Researcher: The target is UPF0201 protein B9Q04_03005, from Candidatus Marsarchaeota group 2: MNGMIELMSDVDTVVVGRVRVYVTEDRDKVVRAVTNMVRLPHLETIERTELYELLEGVAYGRESLASLRRIIRKQKTLDVARSYMARTMRGRSFSFDLHKQAAYVGVAVFCSTHSESPLGPISFRVEAENPQAVLDWLATPTVGGVPIDELSKRNLKRKPIRRHDDRLAAEDEFF

The starting antibody Fv, numbered sequentially along each chain, is: VH: QVQLQESGPGLVKPSQTLSLTCSFSGFSPYISTIAFGWIRQPSGKGLEWLAYIYNEEDKGYNPSLKSRLTISKDTSKNQVSLKITSVTAADTAVYFCARIRRNHLEYWGQGTLVTVSS VL: DIQMTQSTSSLSASVGDRVTITCRASQRISGGLAWYQQKPGKAVKLLIYYARRLQSGVPSRFSGSGSGTDYTLTISSLQQEDFATYFCQQVDEVPYTFGQGTKLEIK

A model of the two together, with the target as the first chain:
Amino acid sequence: MNGMIELMSDVDTVVVGRVRVYVTEDRDKVVRAVTNMVRLPHLETIERTELYELLEGVAYGRESLASLRRIIRKQKTLDVARSYMARTMRGRSFSFDLHKQAAYVGVAVFCSTHSESPLGPISFRVEAENPQAVLDWLATPTVGGVPIDELSKRNLKRKPIRRHDDRLAAEDEFF
Amino acid sequence: QVQLQESGPGLVKPSQTLSLTCSFSGFSPYISTIAFGWIRQPSGKGLEWLAYIYNEEDKGYNPSLKSRLTISKDTSKNQVSLKITSVTAADTAVYFCARIRRNHLEYWGQGTLVTVSS
Amino acid sequence: DIQMTQSTSSLSASVGDRVTITCRASQRISGGLAWYQQKPGKAVKLLIYYARRLQSGVPSRFSGSGSGTDYTLTISSLQQEDFATYFCQQVDEVPYTFGQGTKLEIK
């Protein structure tokens, strides 16, 4: 019945990242911006113009998103991230764009339009058999700004420790 | 339209270095950034992955052969090379190069047979 | 090293048959699994990547499935041109190992 634990262990996730590198930019810095957010082991040029090259990378497994997950929790921007990602949910995928220069310095800033990121954003597409489970793991719902997997009622009753990553943990106000 | 062509010596004596070249054509004008791999198949046996190259700072080798393998890419000649040092009869195989895309071997060459024999 | 096992080395079938070829990993993989077709005198052809995604230009009668350690390639209605040897490959970790192959023959 509680598919959250089973879904959180599901690892059939594919992540595709794309970014433009303009001729005025340092390619190594743009690559660093991408890999600060998502572990993409290789980036390939899939298009080149006189102004830029378009890089693409692919990673398998939701663990590739672990850095981004940690960053948006530390920044306390889970609700913002979730709003951007959930809005794009379609079929077996969702997507989001990150500000390129912010990503270089290790900060996740979500973009509504490409113009919000100078010289274009870093674009990610996440595909999985159950993309909602990946979204719930990546950008966990909050109650009062606290991720629900850190507010588990079982953890409070049983005394310990806020390590439970469970979107049905506890105390949603609807119960 | 995409073409990969392996080229090798055909016959190599034991203890020598085997040098293989893969020439490629039919790719878009951005071929300098295209990634490649090498695979071999001994007669009547399975496929063995050998190496990949994206660039000089992003390449990897089969750990069981790593000390004997060197992969390189010459973008000015549209070529990828593989060297295998100190060959033995166990290195007799058909050698394939392949284009890597999204971590998979998207296009393969026809292969070239290399025989290691006295 | 992750070993990939195709338990059937040879399989006989007729045109029109539904054929399933299996591949088992020695440990869990995260779906970084590809299927290839090899015919004599022709270049090896990528069919399926990431366990279930169809490569461009490959007929829709080919499909892939599986997760964890167990993976399958299915040909829904076998055609004359499908008689070949089929290999799986894991691309989760170096070395990117292949299965030993399954030869699909005319019955």

Modeller: All structures and binding outcomes here are computed predictions, not measurements.

Researcher: Should heavy R101->Y be considered a gain-of-binding variant?

Modeller: No, predicted binding falls sharply. This CDR-H3 arginine forms salt bridges with target E44 and E56, which neutral tyrosine cannot do. That is the likely cause, though the variant has no reliable modelled placement.

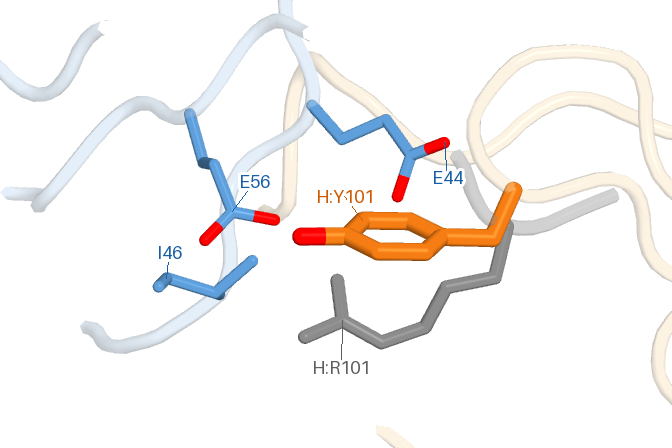
Heavy R101->Y is overlaid on the earlier pose near target E44, I46 and E56, with the old side chain gray, the new orange and target residues blue. Dashes in these pictures mark polar contacts in a single prediction; a bond that most other predictions lack is treated as absent in the text.

Researcher: I need a binder at least as good as the template, our best design so far. Does heavy I31->T with light G31->F clear that bar?

Modeller: Yes, it is predicted to surpass it, and becomes the template. In CDR-L1, glycine makes no lasting contact, whereas phenylalanine lies against target D12, V14, A128 and E129. Light R28 gains a salt bridge to target D12, although heavy H104 lets go of target Y60. Heavy position 31, in CDR-H1, has no stable contact either way. The ring's added surface plausibly helps, but this variant cannot separate the substitutions.

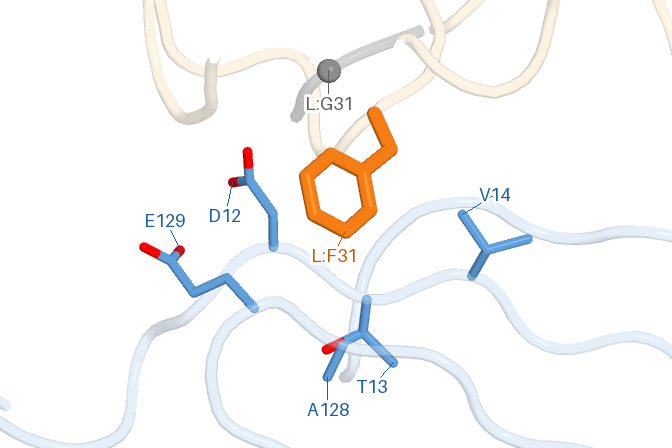
Light G31->F is shown with target D12, V14, A128 and E129.

Researcher: True or false: heavy I34->P would boost affinity.

Modeller: True, predicted affinity rises, and proline joins the template. Isoleucine has no steady contact and proline only grazes target E44. However, heavy T31 and T33 now form backbone-to-backbone hydrogen bonds with target E47 and T45, and heavy R99 pairs with target E44. Proline's rigidity may shape CDR-H1 to lie along that target strand.

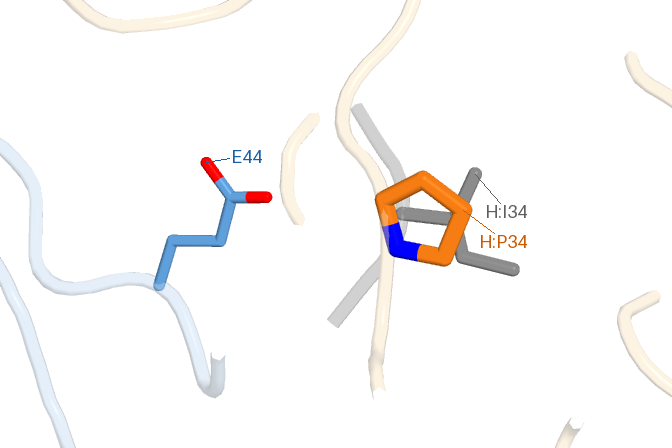
Heavy I34->P is shown with target E44.

Researcher: Does heavy N103->D count as a gain in binding?

Modeller: No, it is a large predicted loss. Both CDR-H3 side chains rest against target Y60, but neighbouring heavy R102 loses its contacts with target V16 and F174. An added negative charge may sit poorly against this largely acidic surface.

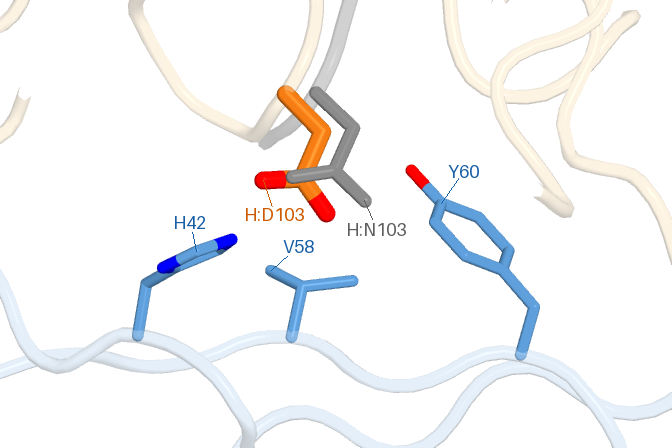
Heavy N103->D is shown with target H42, V58 and Y60.

Researcher: Is heavy R102->K at least as good as the template?

Modeller: No, it is expected to fall short. Despite nearby target R18, the arginine pairs with target E56, lies against V16 and V58, and hydrogen-bonds with Y60 and F174. Lysine only brushes the surface. Charge alone seems insufficient without arginine's reach and broad, flat tip.

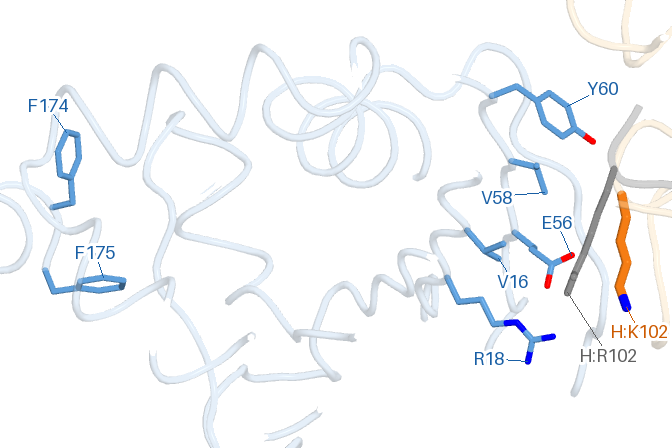
Heavy R102->K is shown with target V16, R18, E56, V58, Y60 and F174.

Researcher: True or false: heavy R101->N would raise affinity.

Modeller: False; computed affinity drops steeply. In this template the arginine pairs with target E56, while the asparagine variant cannot be placed with confidence. With both a large and a small neutral replacement failing, the charge probably matters.

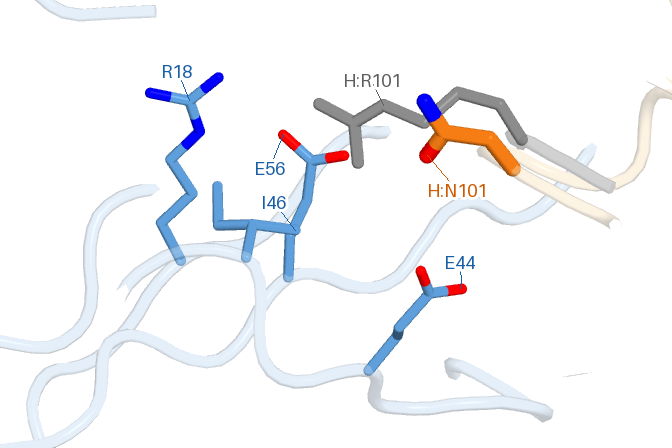
Heavy R101->N is shown with target R18, E44, I46 and E56.

Researcher: Is heavy R99->H a gain-of-binding variant?

Modeller: No, it loses predicted binding. Histidine, shorter and mostly neutral, gives up this CDR-H3 salt bridge to target E44. The backbone bonds from heavy T31 and T33 to target E47 and T45 also go, suggesting that the bridge helps hold CDR-H1 against the strand.

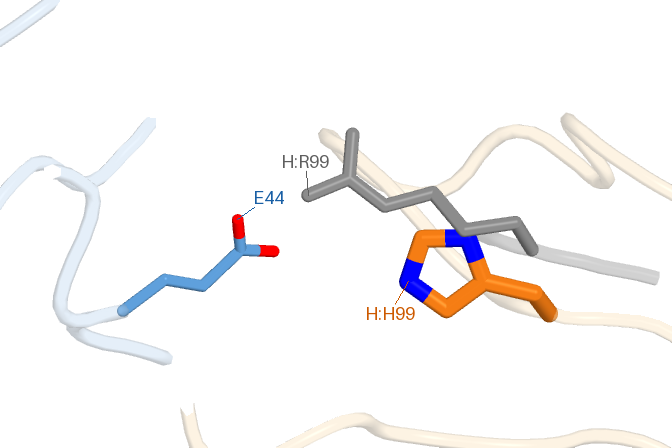
Heavy R99->H is shown with target E44.

Researcher: Does heavy R99->K with heavy R101->L measure up to the template?

Modeller: No, it is predicted to fall far short. Lysine fails to keep the bridge to target E44, and leucine trades the bridge to target E56 for a glancing touch on E44. Losing both ion pairs probably explains it, though each substitution's share is unknown.

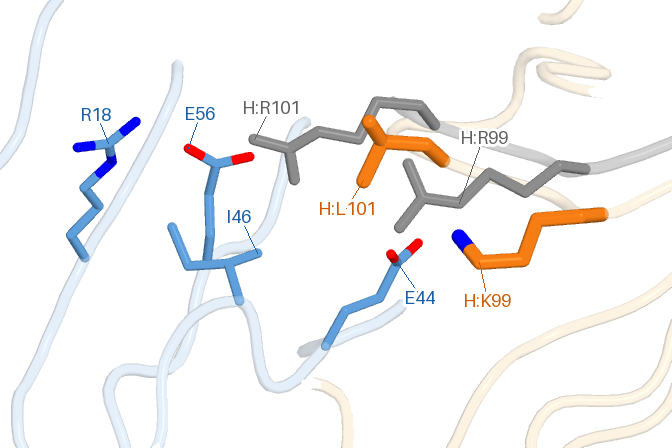
Heavy R99->K and R101->L are shown with target R18, E44, I46 and E56.

Researcher: True or false: heavy N103->Y with light G32->W would strengthen binding.

Modeller: False; modelled binding is much weaker. The asparagine sits against target Y60, and the CDR-L1 glycine just reaches it. Two bulky rings may overcrowd that spot, but there is no dependable pose to confirm this or single out either one.

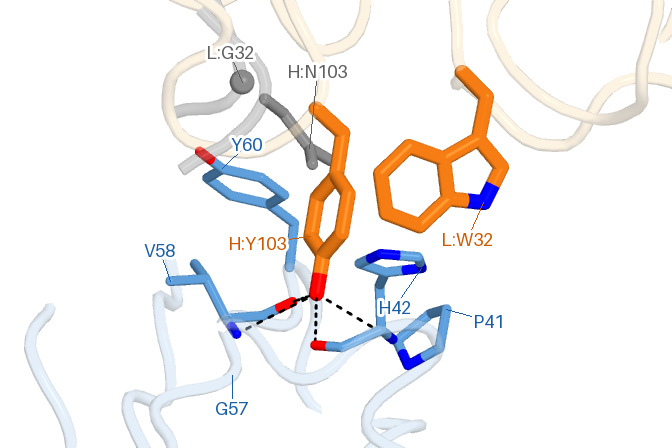
Heavy N103->Y and light G32->W are shown with target H42, V58 and Y60.

Researcher: Does heavy S32->K with light V91->Y gain binding?

Modeller: No, the predicted loss is large. The CDR-H1 serine skims target T45 and I46, and the CDR-L3 valine rests on target Y60. Either larger replacement might not fit, but the variant's placement is too uncertain to tell.

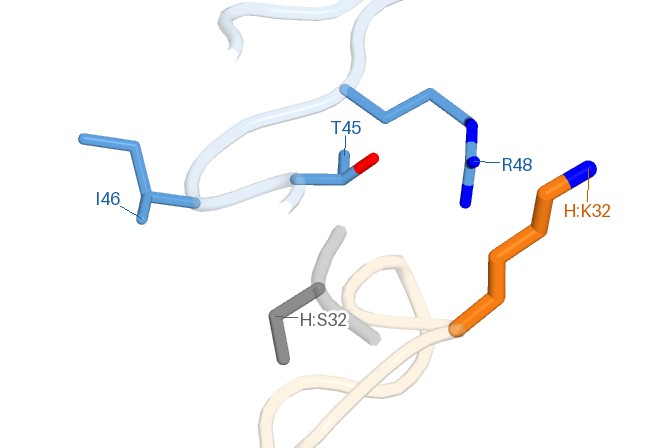
Heavy S32->K is overlaid on the earlier pose near target T45, I46 and R48.

Researcher: Does heavy T31->I, restoring the starting residue, at least match the template?

Modeller: No, its computed binding is weaker. Threonine's backbone bonds with those of target E47 and R48, whereas isoleucine merely grazes target T45, and heavy T33 loses its backbone bond too. So threonine contributes in this template, perhaps because a smaller, polar side chain suits the loop's shape.

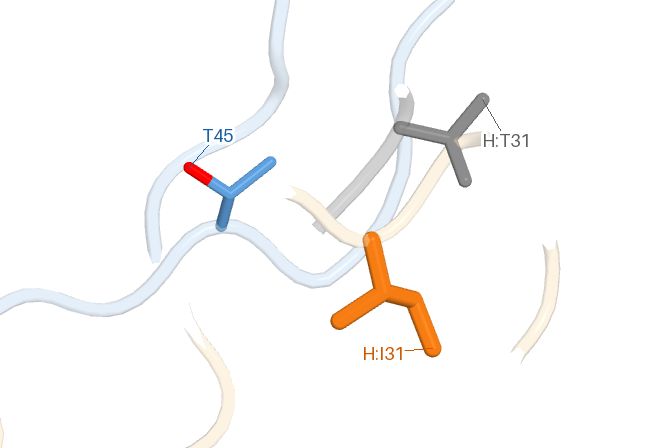
Heavy T31->I is shown with target T45, the old binder overlaid on the new pose.

Researcher: True or false: heavy S32->D with light R53->K would improve affinity.

Modeller: False; predicted affinity goes down. Aspartate loses serine's faint contact with target T45 and I46. In CDR-L2, lysine keeps the salt bridge to target E127 but not the contact with F175. Light S30 also loses hydrogen bonds to the backbone of target T13 and G61. Neither substitution can be blamed alone.

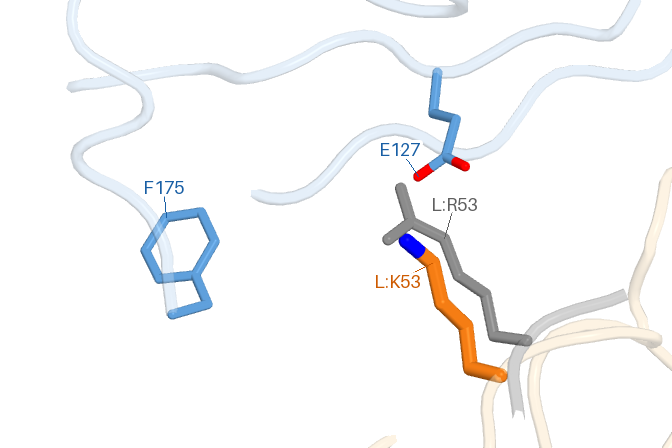
Light R53->K is shown with target E127 and F175.

Researcher: Should light D92->Y be considered a gain-of-binding variant?

Modeller: Yes, it gains predicted binding and becomes the template. The CDR-L3 aspartate hardly reaches target Y60, while tyrosine settles against it and hydrogen-bonds to target E63. Light R28 adds a salt bridge to target E129. Swapping a negative charge for a ring that can donate a hydrogen bond plausibly suits this aromatic, acidic patch.

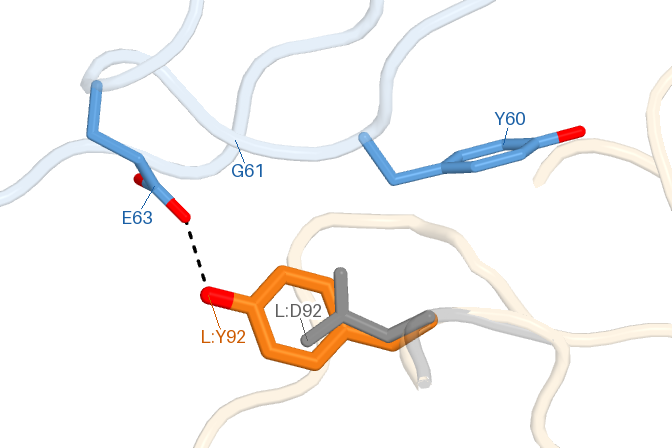
Light D92->Y is shown with target Y60, G61 and E63.

Researcher: Does heavy D58->L clear the bar this template sets?

Modeller: No, it is expected to miss by a wide margin. Both CDR-H2 side chains touch target H42, but only aspartate hydrogen-bonds to it. Heavy Y52 also loses contact with that histidine, which appears to need a polar partner.

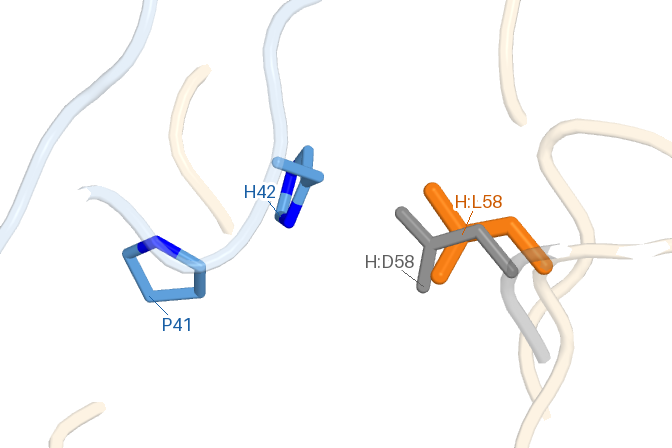
Heavy D58->L is shown with target P41 and H42.

Researcher: True or false: heavy T33->S with heavy Y52->S would boost affinity.

Modeller: False; predicted affinity stays about level, so the template is unchanged. Heavy S33 keeps the backbone bond to target T45, while heavy S52, in CDR-H2, gives up tyrosine's contact with target H42. That ring looks dispensable, unless the substitutions offset each other.

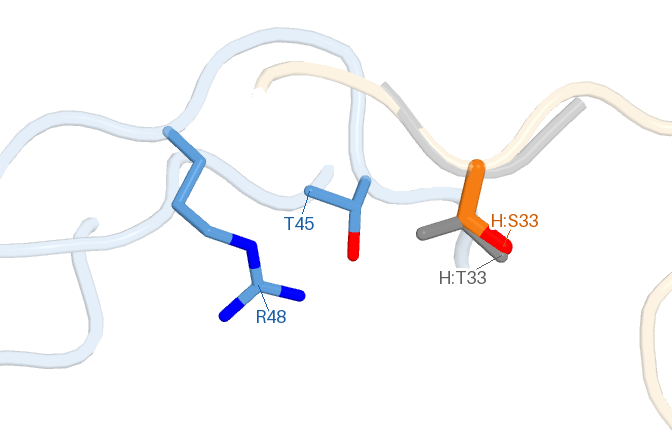
Heavy T33->S is shown with target T45 and R48.

Researcher: Which design is best overall?

Modeller: The one carrying heavy I31->T and I34->P with light G31->F and D92->Y, predicted to bind far better than the start: VH: QVQLQESGPGLVKPSQTLSLTCSFSGFSPYTSTPAFGWIRQPSGKGLEWLAYIYNEEDKGYNPSLKSRLTISKDTSKNQVSLKITSVTAADTAVYFCARIRRNHLEYWGQGTLVTVSS VL: DIQMTQSTSSLSASVGDRVTITCRASQRISFGLAWYQQKPGKAVKLLIYYARRLQSGVPSRFSGSGSGTDYTLTISSLQQEDFATYFCQQVYEVPYTFGQGTKLEIK

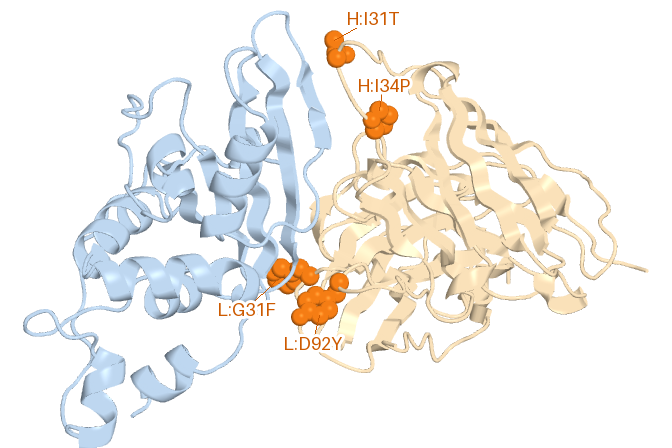
The final complex shows the target in pale blue and the binder in pale orange, with side chains changed from the start as orange spheres.

Researcher: What does this target want from a binder?

Modeller: The predictions favor arginines at heavy 99, 101 and 102, facing target E44 and E56. They favor aromatic rings at light 31, against target D12, A128 and E129, and at light 92, where tyrosine meets target Y60 and E63. Heavy T31 and P34 appear to support backbone pairing along target T45 to R48, and heavy D58 supplies a hydrogen bond to target H42.

They disfavor replacing those arginines, even with lysine at heavy 102, or putting an acid at heavy 103 or a hydrophobic residue at heavy 58. Added bulk around target Y60 at heavy 103, light 32 or light 91 also looks risky, though that evidence comes only from paired substitutions.